Target, the TnsA endonuclease N-terminal domain-containing protein from Eubacteriales: MRKQIQKERCTKIKLEKCPRVCCLYDKVQLAVARMLNADPSIVQIECNIPLSLDEIPNDDLNLPSETYTTDFVIHFTDGKTAVREAVFRSHLSRPSVAERLELSRRYWQQQGIDDWGIIIDKERVP
Starting binder, a nanobody (VHH): QVQLQESGGGLVQAGGSLRLSCAASGNISRIFIVGWYRQAPGKEREFVAAIPNNGIAAYADSVKGRFTISRDNAKNTVYLQMNSLKPEDTAVYYCASGSEKYWGQGTQVTVSS

Here is the predicted structure of the unmutated complex.
């Protein structure tokens, strides 16, 4: 889940399964994008999908009035769709992160996409 | 609750074309993804194409280059343009929204040699 605000540099990378250039704003997003691109069950990846908040009950969420995006929408070879939000493990304890993730989960549940999850940074312990 | 209705199926000669329509009962601009699937007799349902809102369409390898999915939010309709049809394209075609959660009733496409 990424707050779409202000000038921020991203890593732009061409991936075979991403029909558009993906803007990847941190190392966990980059690692997740590469992992998804290598998965043979995946045919297409959509990055940085803006969420339409007008349709989602969110009065119980403490969210600033801002634009939010989903990191990855994944289309599998069998036609199923999943959503993945890339999150640093250290950020999972932040209330603002939990509320943004819940917003994403509610949005995609309303869209009929139940395969929703988070992917955290893989600490590859040497 | 989204209700979907397919139309445009029929009988066509190999090499011919058909355009399928999927009309939605609600505001289709609120539906992130709509897809087409097909099922031939005695076979499992298979993915054909999907189009996300504001995204680029995805296609099964078997139809890539021959089929085009498109979305007209003003007409509340998703289309599947099918060109260079082959007998193996014969199936009931279904539109669906939400990762196969909401389905239409299907429309028969028959391609004769």
């Amino acid at each position: 889940m990424r707050k779409q605000i202000q000038k921020e540099r991203c890593t732009k990378i061409k991936l075979e399964k991403c029909p558009r250039v993906c803007c990847l704003y941190d190392k966990v997003q980059l690692a997740v994008a590469r992992m998804l691109n290598a998965d043979p069950s995946i045919v297409q990846i959509e990055c940085n999908i803006p969420l339409s908040l007008d349709e989602i009950p969110n009065d119980d969420l403490n969210l600033p009035s801002e634009t939010y995006t989903t990191d990855f929408v994944i289309h599998f070879t069998d036609g199923k769709t999943a959503v993945r939000e890339a999150v640093f493990r250290s950020h999972l304890s932040r209330p603002s992160v939990a509320e943004r993730l819940e917003l994403s989960r509610r949005y995609w549940q309303q869209q009929g996409i139940d395969d929703w999850g988070i992917i955290i940074d893989k600490e590859r312990v040497p | 609750q989204v209700q979907l209705q397919e139309s445009g199926g029929g009988l066509v000669q190999a090499g011919g074309s058909l355009r399928l329509s999927c009309a939605a009962s609600g505001n289709i601009s609120r539906i992130f993804i709509v897809g087409w699937y097909r099922q031939a007799p005695g076979k499992e349902r298979e993915f054909v194409a999907a189009i996300p809102n504001n995204g680029i369409a995805a296609y099964a390898d078997s139809v890539k280059g021959r089929f085009t999915i498109s979305r007209d939010n003003a007409k509340n309709t998703v289309y599947l343009q099918m060109n260079s049809l082959k007998p193996e394209d014969t199936a009931v075609y279904y539109c669906a929204s939400g990762s196969e959660k909401y389905w239409g009733q299907g429309t028969q496409v028959t391609v004769s040699s």

Numbering runs sequentially along each chain shown, so the binder's numbers may differ from those of standard antibody schemes. TnsA proteins are best known as endonucleases that help cut out Tn7-like transposons. Every structure and every outcome below comes from a structure prediction model; none of the binding has been tested at the bench.

The site on the target combines strands, helix faces and loops. Its strands supply Q44, E46, V73, H75, G79, K80 and T81, its helices supply E55, W108 and Q111, and its loops add P19, R20, I49, T77, D78, G112, I113 and D114. It therefore offers a greasy, aromatic patch around V73 and W108, acidic groups at E46, E55 and D114, and a basic group at K80.

In the starting model, the binder's CDR1 covers the patch and reaches E55, its CDR2 lies along P19, R20, Q44 and E46, and its CDR3 runs past K80, T81, G112 and D114. Framework residues Y37 and F47 rest near G79. Each variant below is compared with the parent, meaning the best design so far.

Variant 1: position 33

The change is I to G at position 33, in CDR1. In the parent, the binder's I33 lays its greasy side chain against the target's H75. By the model, the variant is much less likely to bind, and the parent stays. No reliable pose emerges, so there are no new contacts to read. Glycine has no side chain to fill the space beside H75, which probably accounts for at least part of the loss.

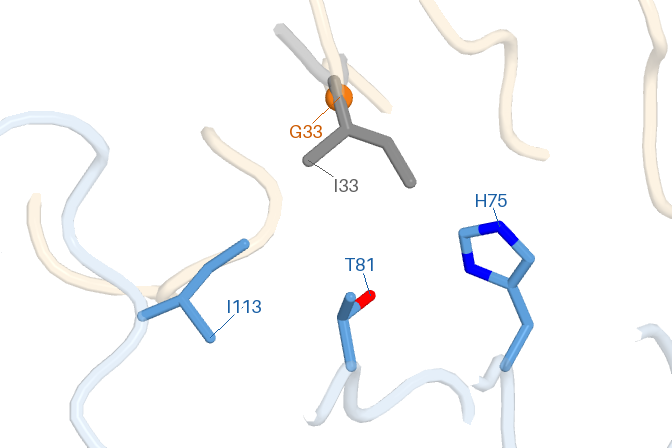
I to G at position 33, modelled on the parent's pose, with the old side chain gray, the new residue orange and the target's H75, T81 and I113 blue. Each close-up shows one of several predicted models, with close polar atoms joined by dashes; a bond that most other predictions lack is treated as absent in the text.

Variant 2: positions 30 and 101

Two changes come together: R to N at position 30 in CDR1, and K to T at position 101 in CDR3. The binder's R30 forms a salt bridge with the target's E55, while its backbone hydrogen-bonds to Q111. K101 forms a salt bridge with D114 and lies against G112. The pair ranks far worse than the parent, which is kept, and the model finds no dependable pose. Both changes remove a positive charge that faces an acid, a likely cause, but the result cannot be divided between them.

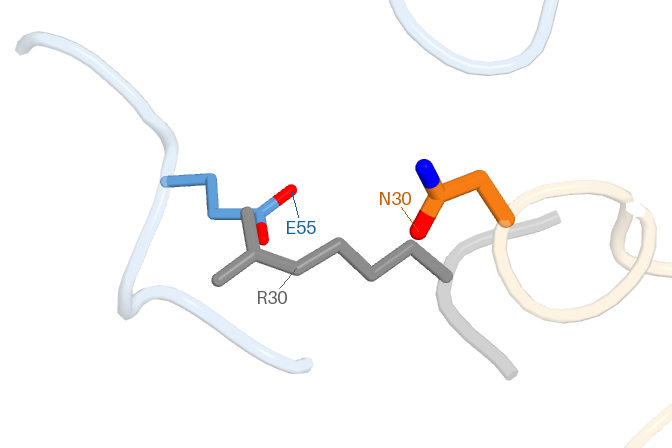
R to N at position 30, one of this variant's two changes, beside the target's E55.

Variant 3: position 32

F becomes I at position 32, in CDR1. The parent's F32 sits in the greasy patch, touching the target's I49, V73, W108 and Q111, and its backbone also hydrogen-bonds to Q111. The modelled interaction gets much weaker, so F32 remains. The prediction gives no trustworthy placement for I32. Isoleucine is still greasy, so the loss suggests that this spot wants an aromatic ring and not just any hydrophobic side chain.

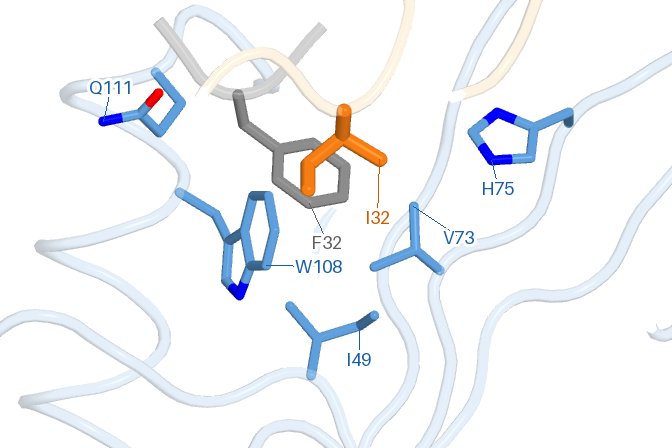
F to I at position 32, with the target's I49, V73, H75, W108 and Q111.

Variant 4: position 98

The change is G to S at position 98, in CDR3. The parent's G98 has only slight contact with the target's Q111 and G112. Small as it is, the change is expected to hurt binding badly, and the parent is unchanged. The variant's pose is too uncertain to show what S98 touches. One plausible reason is that the loop passes so close to the target here that even a small side chain is hard to fit.

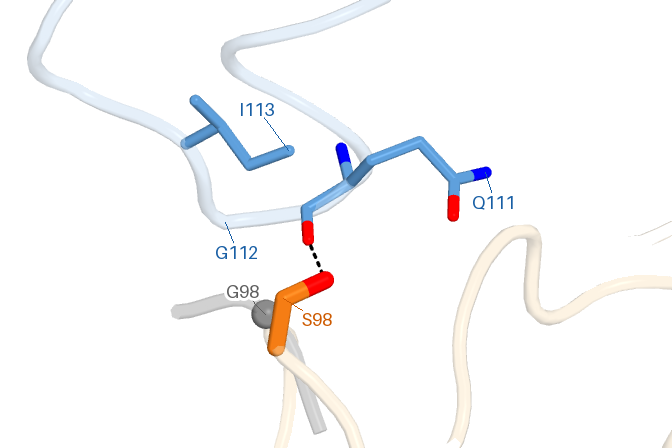
G to S at position 98, near the target's Q111, G112 and I113.

Variant 5: position 56

I gives way to A at position 56, in CDR2. The parent's I56 rests on the target's P19 and R20, and its backbone hydrogen-bonds to Q44. The variant ranks about level with the parent, so I56 stays. In the model, A56 keeps the contact with P19 and the backbone bond to Q44 but no longer touches R20. The greasy bulk of isoleucine seems to contribute little here.

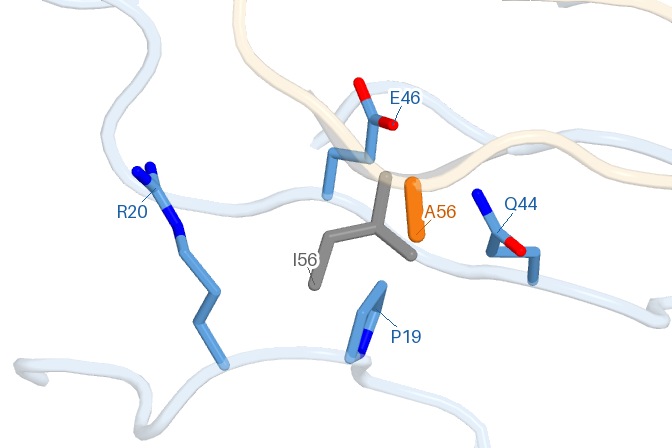
I to A at position 56, with the target's P19, R20, Q44 and E46.

Variant 6: position 57

The next change is A to S at position 57, also in CDR2. A57 has only a marginal contact with the target's Q44. Binding is predicted to be impaired, plainly though not drastically, and A57 is retained. The model offers no firm pose for the variant. The contacts do not explain why one added hydroxyl should matter here.

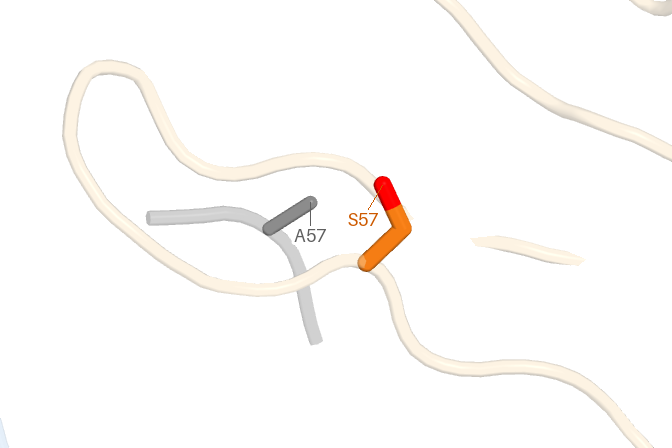
A to S at position 57, where no target residue is close enough to be drawn.

Variant 7: position 98

Here G becomes F at position 98, the CDR3 glycine that lies close to the target's Q111 and G112. The variant ranks far worse, and the parent carries on with G98. No settled pose is predicted. Phenylalanine is among the bulkiest side chains, and it probably has no room where the parent has none at all.

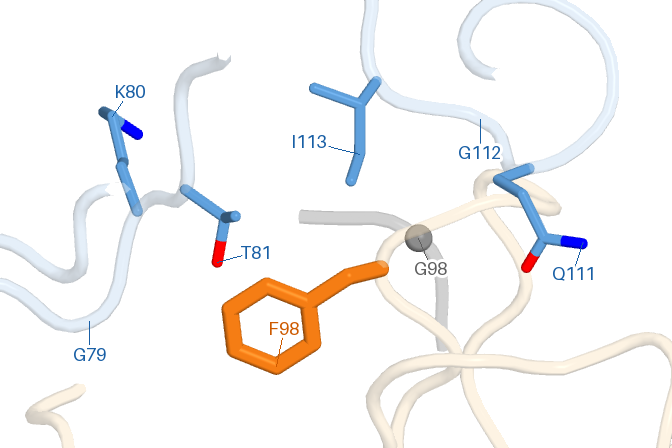
G to F at position 98, modelled on the parent's pose, with the target's G79, K80, T81, Q111, G112 and I113.

Variant 8: position 98

The same glycine now changes to K, which brings a long, positively charged side chain to the edge of the target's Q111 and G112. By the model, this variant is less likely to bind than the parent, which is kept. Its pose is not predicted with confidence, so no contact can be credited to K98. Crowding remains the simplest explanation, since this side chain too needs space.

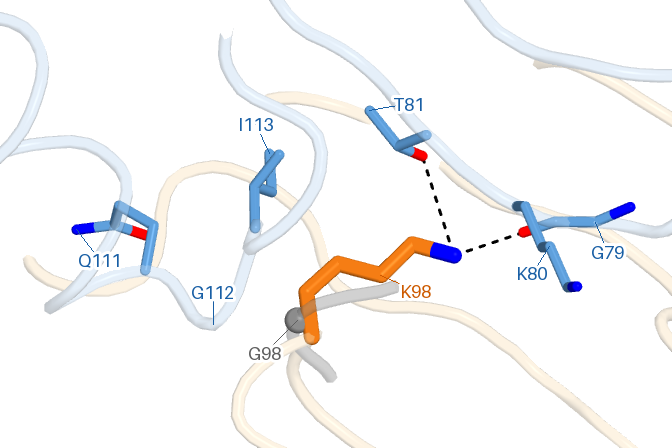
G to K at position 98, with the target's G79, K80, T81, Q111, G112 and I113.

Variant 9: position 59

The change is Y to T at position 59, at the end of CDR2. In the parent, Y59 just grazes the target's V43. The variant ranks better, so T59 is carried forward and the design that holds it becomes the parent. T59 itself makes no lasting contact with the target. The gain therefore cannot be read from the interface, and its cause stays open.

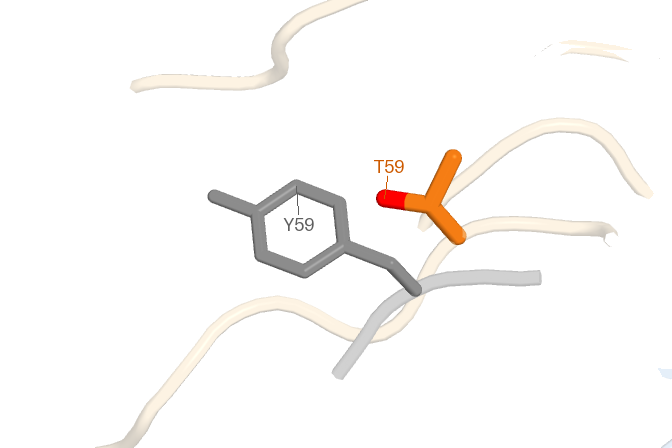
Y to T at position 59, where no target residue is close enough to be drawn.

Variant 10: position 100

E is replaced by Q at position 100, in CDR3. The parent's E100 forms a salt bridge with the target's K80. The change is predicted to impair binding severely, and E100 stays. No confident arrangement of the variant is found. Glutamine is nearly the same size as glutamate but carries no charge, so the lost attraction to K80 is the likely reason.

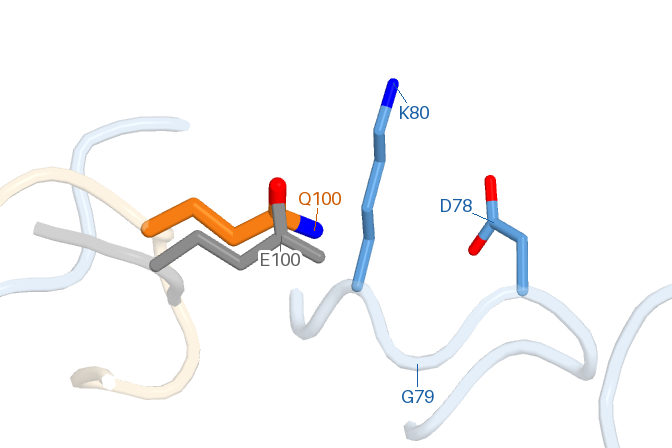
E to Q at position 100, with the target's D78, G79 and K80.

Variant 11: positions 54 and 56

Two CDR2 changes are made at once: N to T at position 54 and I to N at position 56. In the parent, the backbone of N54 hydrogen-bonds to the target's R20, while I56 rests on P19 and its backbone hydrogen-bonds to Q44. The pair is expected to help binding, and both changes pass into the new parent. T54 now touches the target's E46 and hydrogen-bonds to it through its side chain. N56 keeps its earlier contacts and adds a side-chain hydrogen bond to E46. Two polar groups meeting an acid probably suit this spot, though the share of each change is unknown.

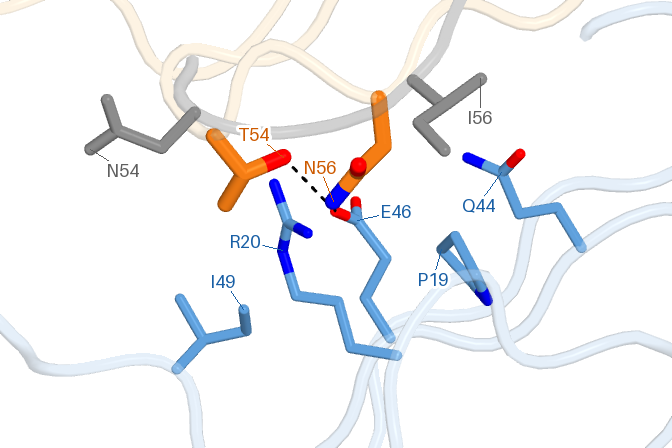
N to T at position 54 and I to N at position 56, with the target's P19, R20, Q44, E46 and I49.

Variant 12: position 32

F changes to Y at position 32. The parent's F32 lies against the target's I49, V73, W108 and Q111, with its backbone hydrogen-bonded to Q111. The modelled interaction gets stronger, and Y32 joins the parent. The new residue still touches V73, W108 and Q111 and keeps the backbone bond. It also touches H75, and its side chain hydrogen-bonds to both E46 and H75. Tyrosine keeps the aromatic ring and adds a hydroxyl, which likely lets it serve both the greasy patch and its polar edge.

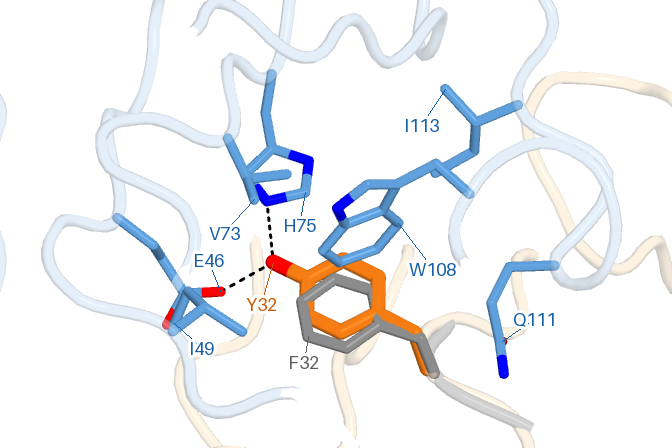
F to Y at position 32, with the target's E46, I49, V73, H75, W108, Q111 and I113.

Variant 13: position 102

Y becomes V at position 102, near the end of CDR3. The parent's Y102 makes only a light contact with the target's G112. The variant ranks worse, and Y102 stays. V102 has no steady contact with the target, and nearby S99 and E100 no longer sit snugly against T81 and K80. Y102 may matter mainly by helping to hold the loop in shape.

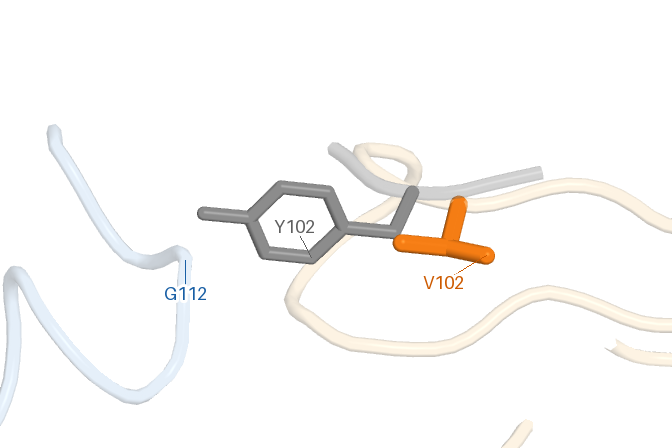
Y to V at position 102, near the target's G112.

Variant 14: position 30

The change is R to K at position 30. The parent's R30 forms a salt bridge with the target's E55, and its backbone hydrogen-bonds to Q111. The model predicts essentially no difference in binding, so the parent keeps R30. K30 reproduces all of these contacts. Since both side chains are long and positively charged, either can probably answer E55.

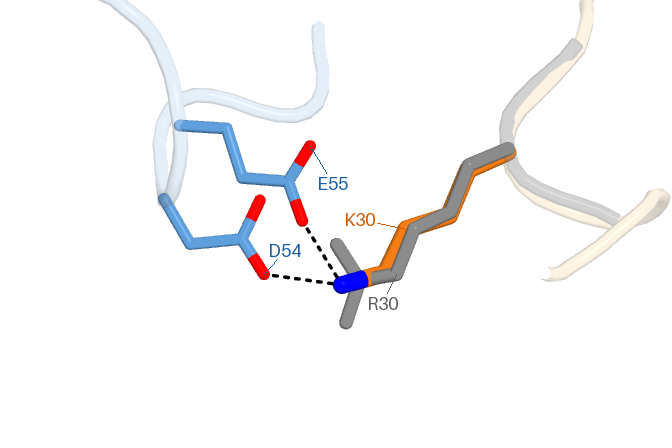
R to K at position 30, with the target's D54 and E55.

Variant 15: position 98

G to K at position 98 is tried once more, now on a parent that carries T54, N56, T59 and Y32. G98 lies close to the target's Q111, G112 and I113. The variant ranks far worse, and G98 remains. This time there is a pose to examine: the side chain of K98 hydrogen-bonds to the backbone of G79 and touches G112 and I113. In exchange, the binder's Y37 loses its own bond to G79, and S99 loses its contacts with T81. The lysine seems to win its place by displacing contacts that were already there.

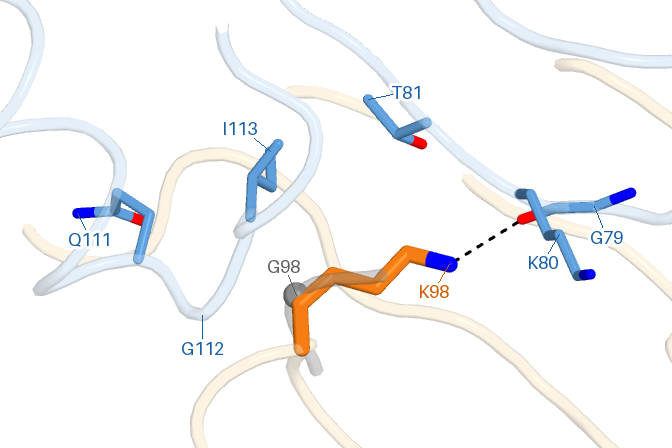
G to K at position 98 in the updated parent, with the target's G79, K80, T81, Q111, G112 and I113.

Variant 16: positions 32 and 98

Two changes come together: Y to R at position 32 and G to D at position 98. Y32 covers the target's V73, H75, W108 and Q111 and hydrogen-bonds to E46 and H75, while G98 lies close to Q111, G112 and I113. By the model, the double variant is much less likely to bind, and neither change is kept. No pose is reliable. Arginine gives up the aromatic ring and aspartate puts a side chain where there was none, so either could be to blame.

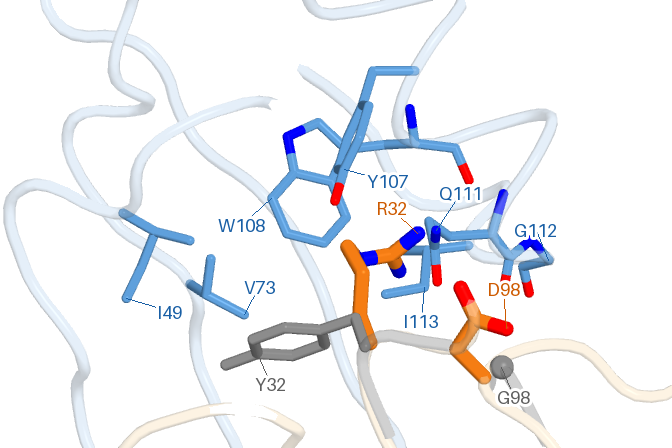
Y to R at position 32 and G to D at position 98, modelled on the parent's pose, with the target's I49, V73, Y107, W108, Q111, G112 and I113.

Variant 17: position 99

S becomes H at position 99, in CDR3. The side chain of the parent's S99 hydrogen-bonds to the backbone of the target's T81. The residue also touches T81 and I113, and its backbone pairs with that of G112. The change is expected to hurt binding badly, so S99 stays. H99 only brushes Q111 and G112, and the neighboring E100 loses its salt bridge with K80. Histidine is much larger than serine and probably cannot fit without shifting the loop.

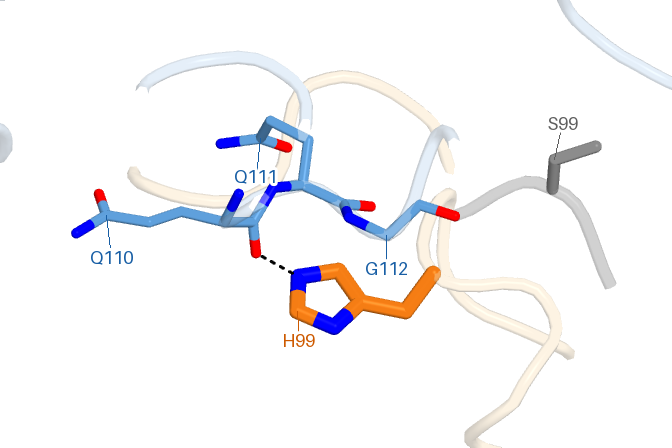
S to H at position 99, with the parent binder laid onto the variant's pose, and the target's Q110, Q111 and G112.

The best design

The best design overall is the parent left standing after the last variant. It differs from the start by F to Y at position 32, N to T at 54, I to N at 56 and Y to T at 59. It ranks far better than the starting binder, and its interface is predicted with confidence.

Final binder: QVQLQESGGGLVQAGGSLRLSCAASGNISRIYIVGWYRQAPGKEREFVAAIPNTGNAATADSVKGRFTISRDNAKNTVYLQMNSLKPEDTAVYYCASGSEKYWGQGTQVTVSS

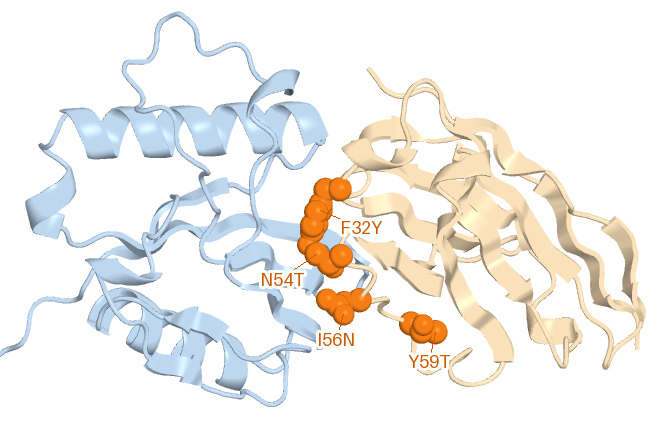
The whole final complex, with the target pale blue, the binder pale orange and the side chains that differ from the start shown as orange spheres.

What this target wants from a binder

The predictions favor an aromatic residue at position 32, set against the target's V73 and W108. Tyrosine ranks above phenylalanine, and isoleucine falls far behind. Position 33 appears to need more than glycine, and the parent's isoleucine is the only alternative seen.

Charges should answer charges. Position 30 favors a long, positive side chain facing E55, and arginine and lysine do equally well. Position 100 favors glutamate facing K80, because neutral glutamine ranks far worse. K101 pairs with D114 and looks worth keeping, but it was changed only together with R30, so its own weight is uncertain.

In CDR2, small polar residues at positions 54 and 56 suit E46, though their benefit was seen only as a pair. Alanine at 57 is favored over serine, and threonine at 59 over tyrosine, for reasons the contacts do not show.

In CDR3, the predictions favor leaving position 98 as glycine: serine, phenylalanine and lysine all rank worse, as does aspartate in its one paired trial. Serine is favored over bulky histidine at 99, and tyrosine over valine at 102. Y37, F47 and P52 also touch the target, but they were never varied, so their importance remains untested. Above all, the predictions warn against adding bulk where CDR3 runs close to the target, and against removing a charge that already has a partner.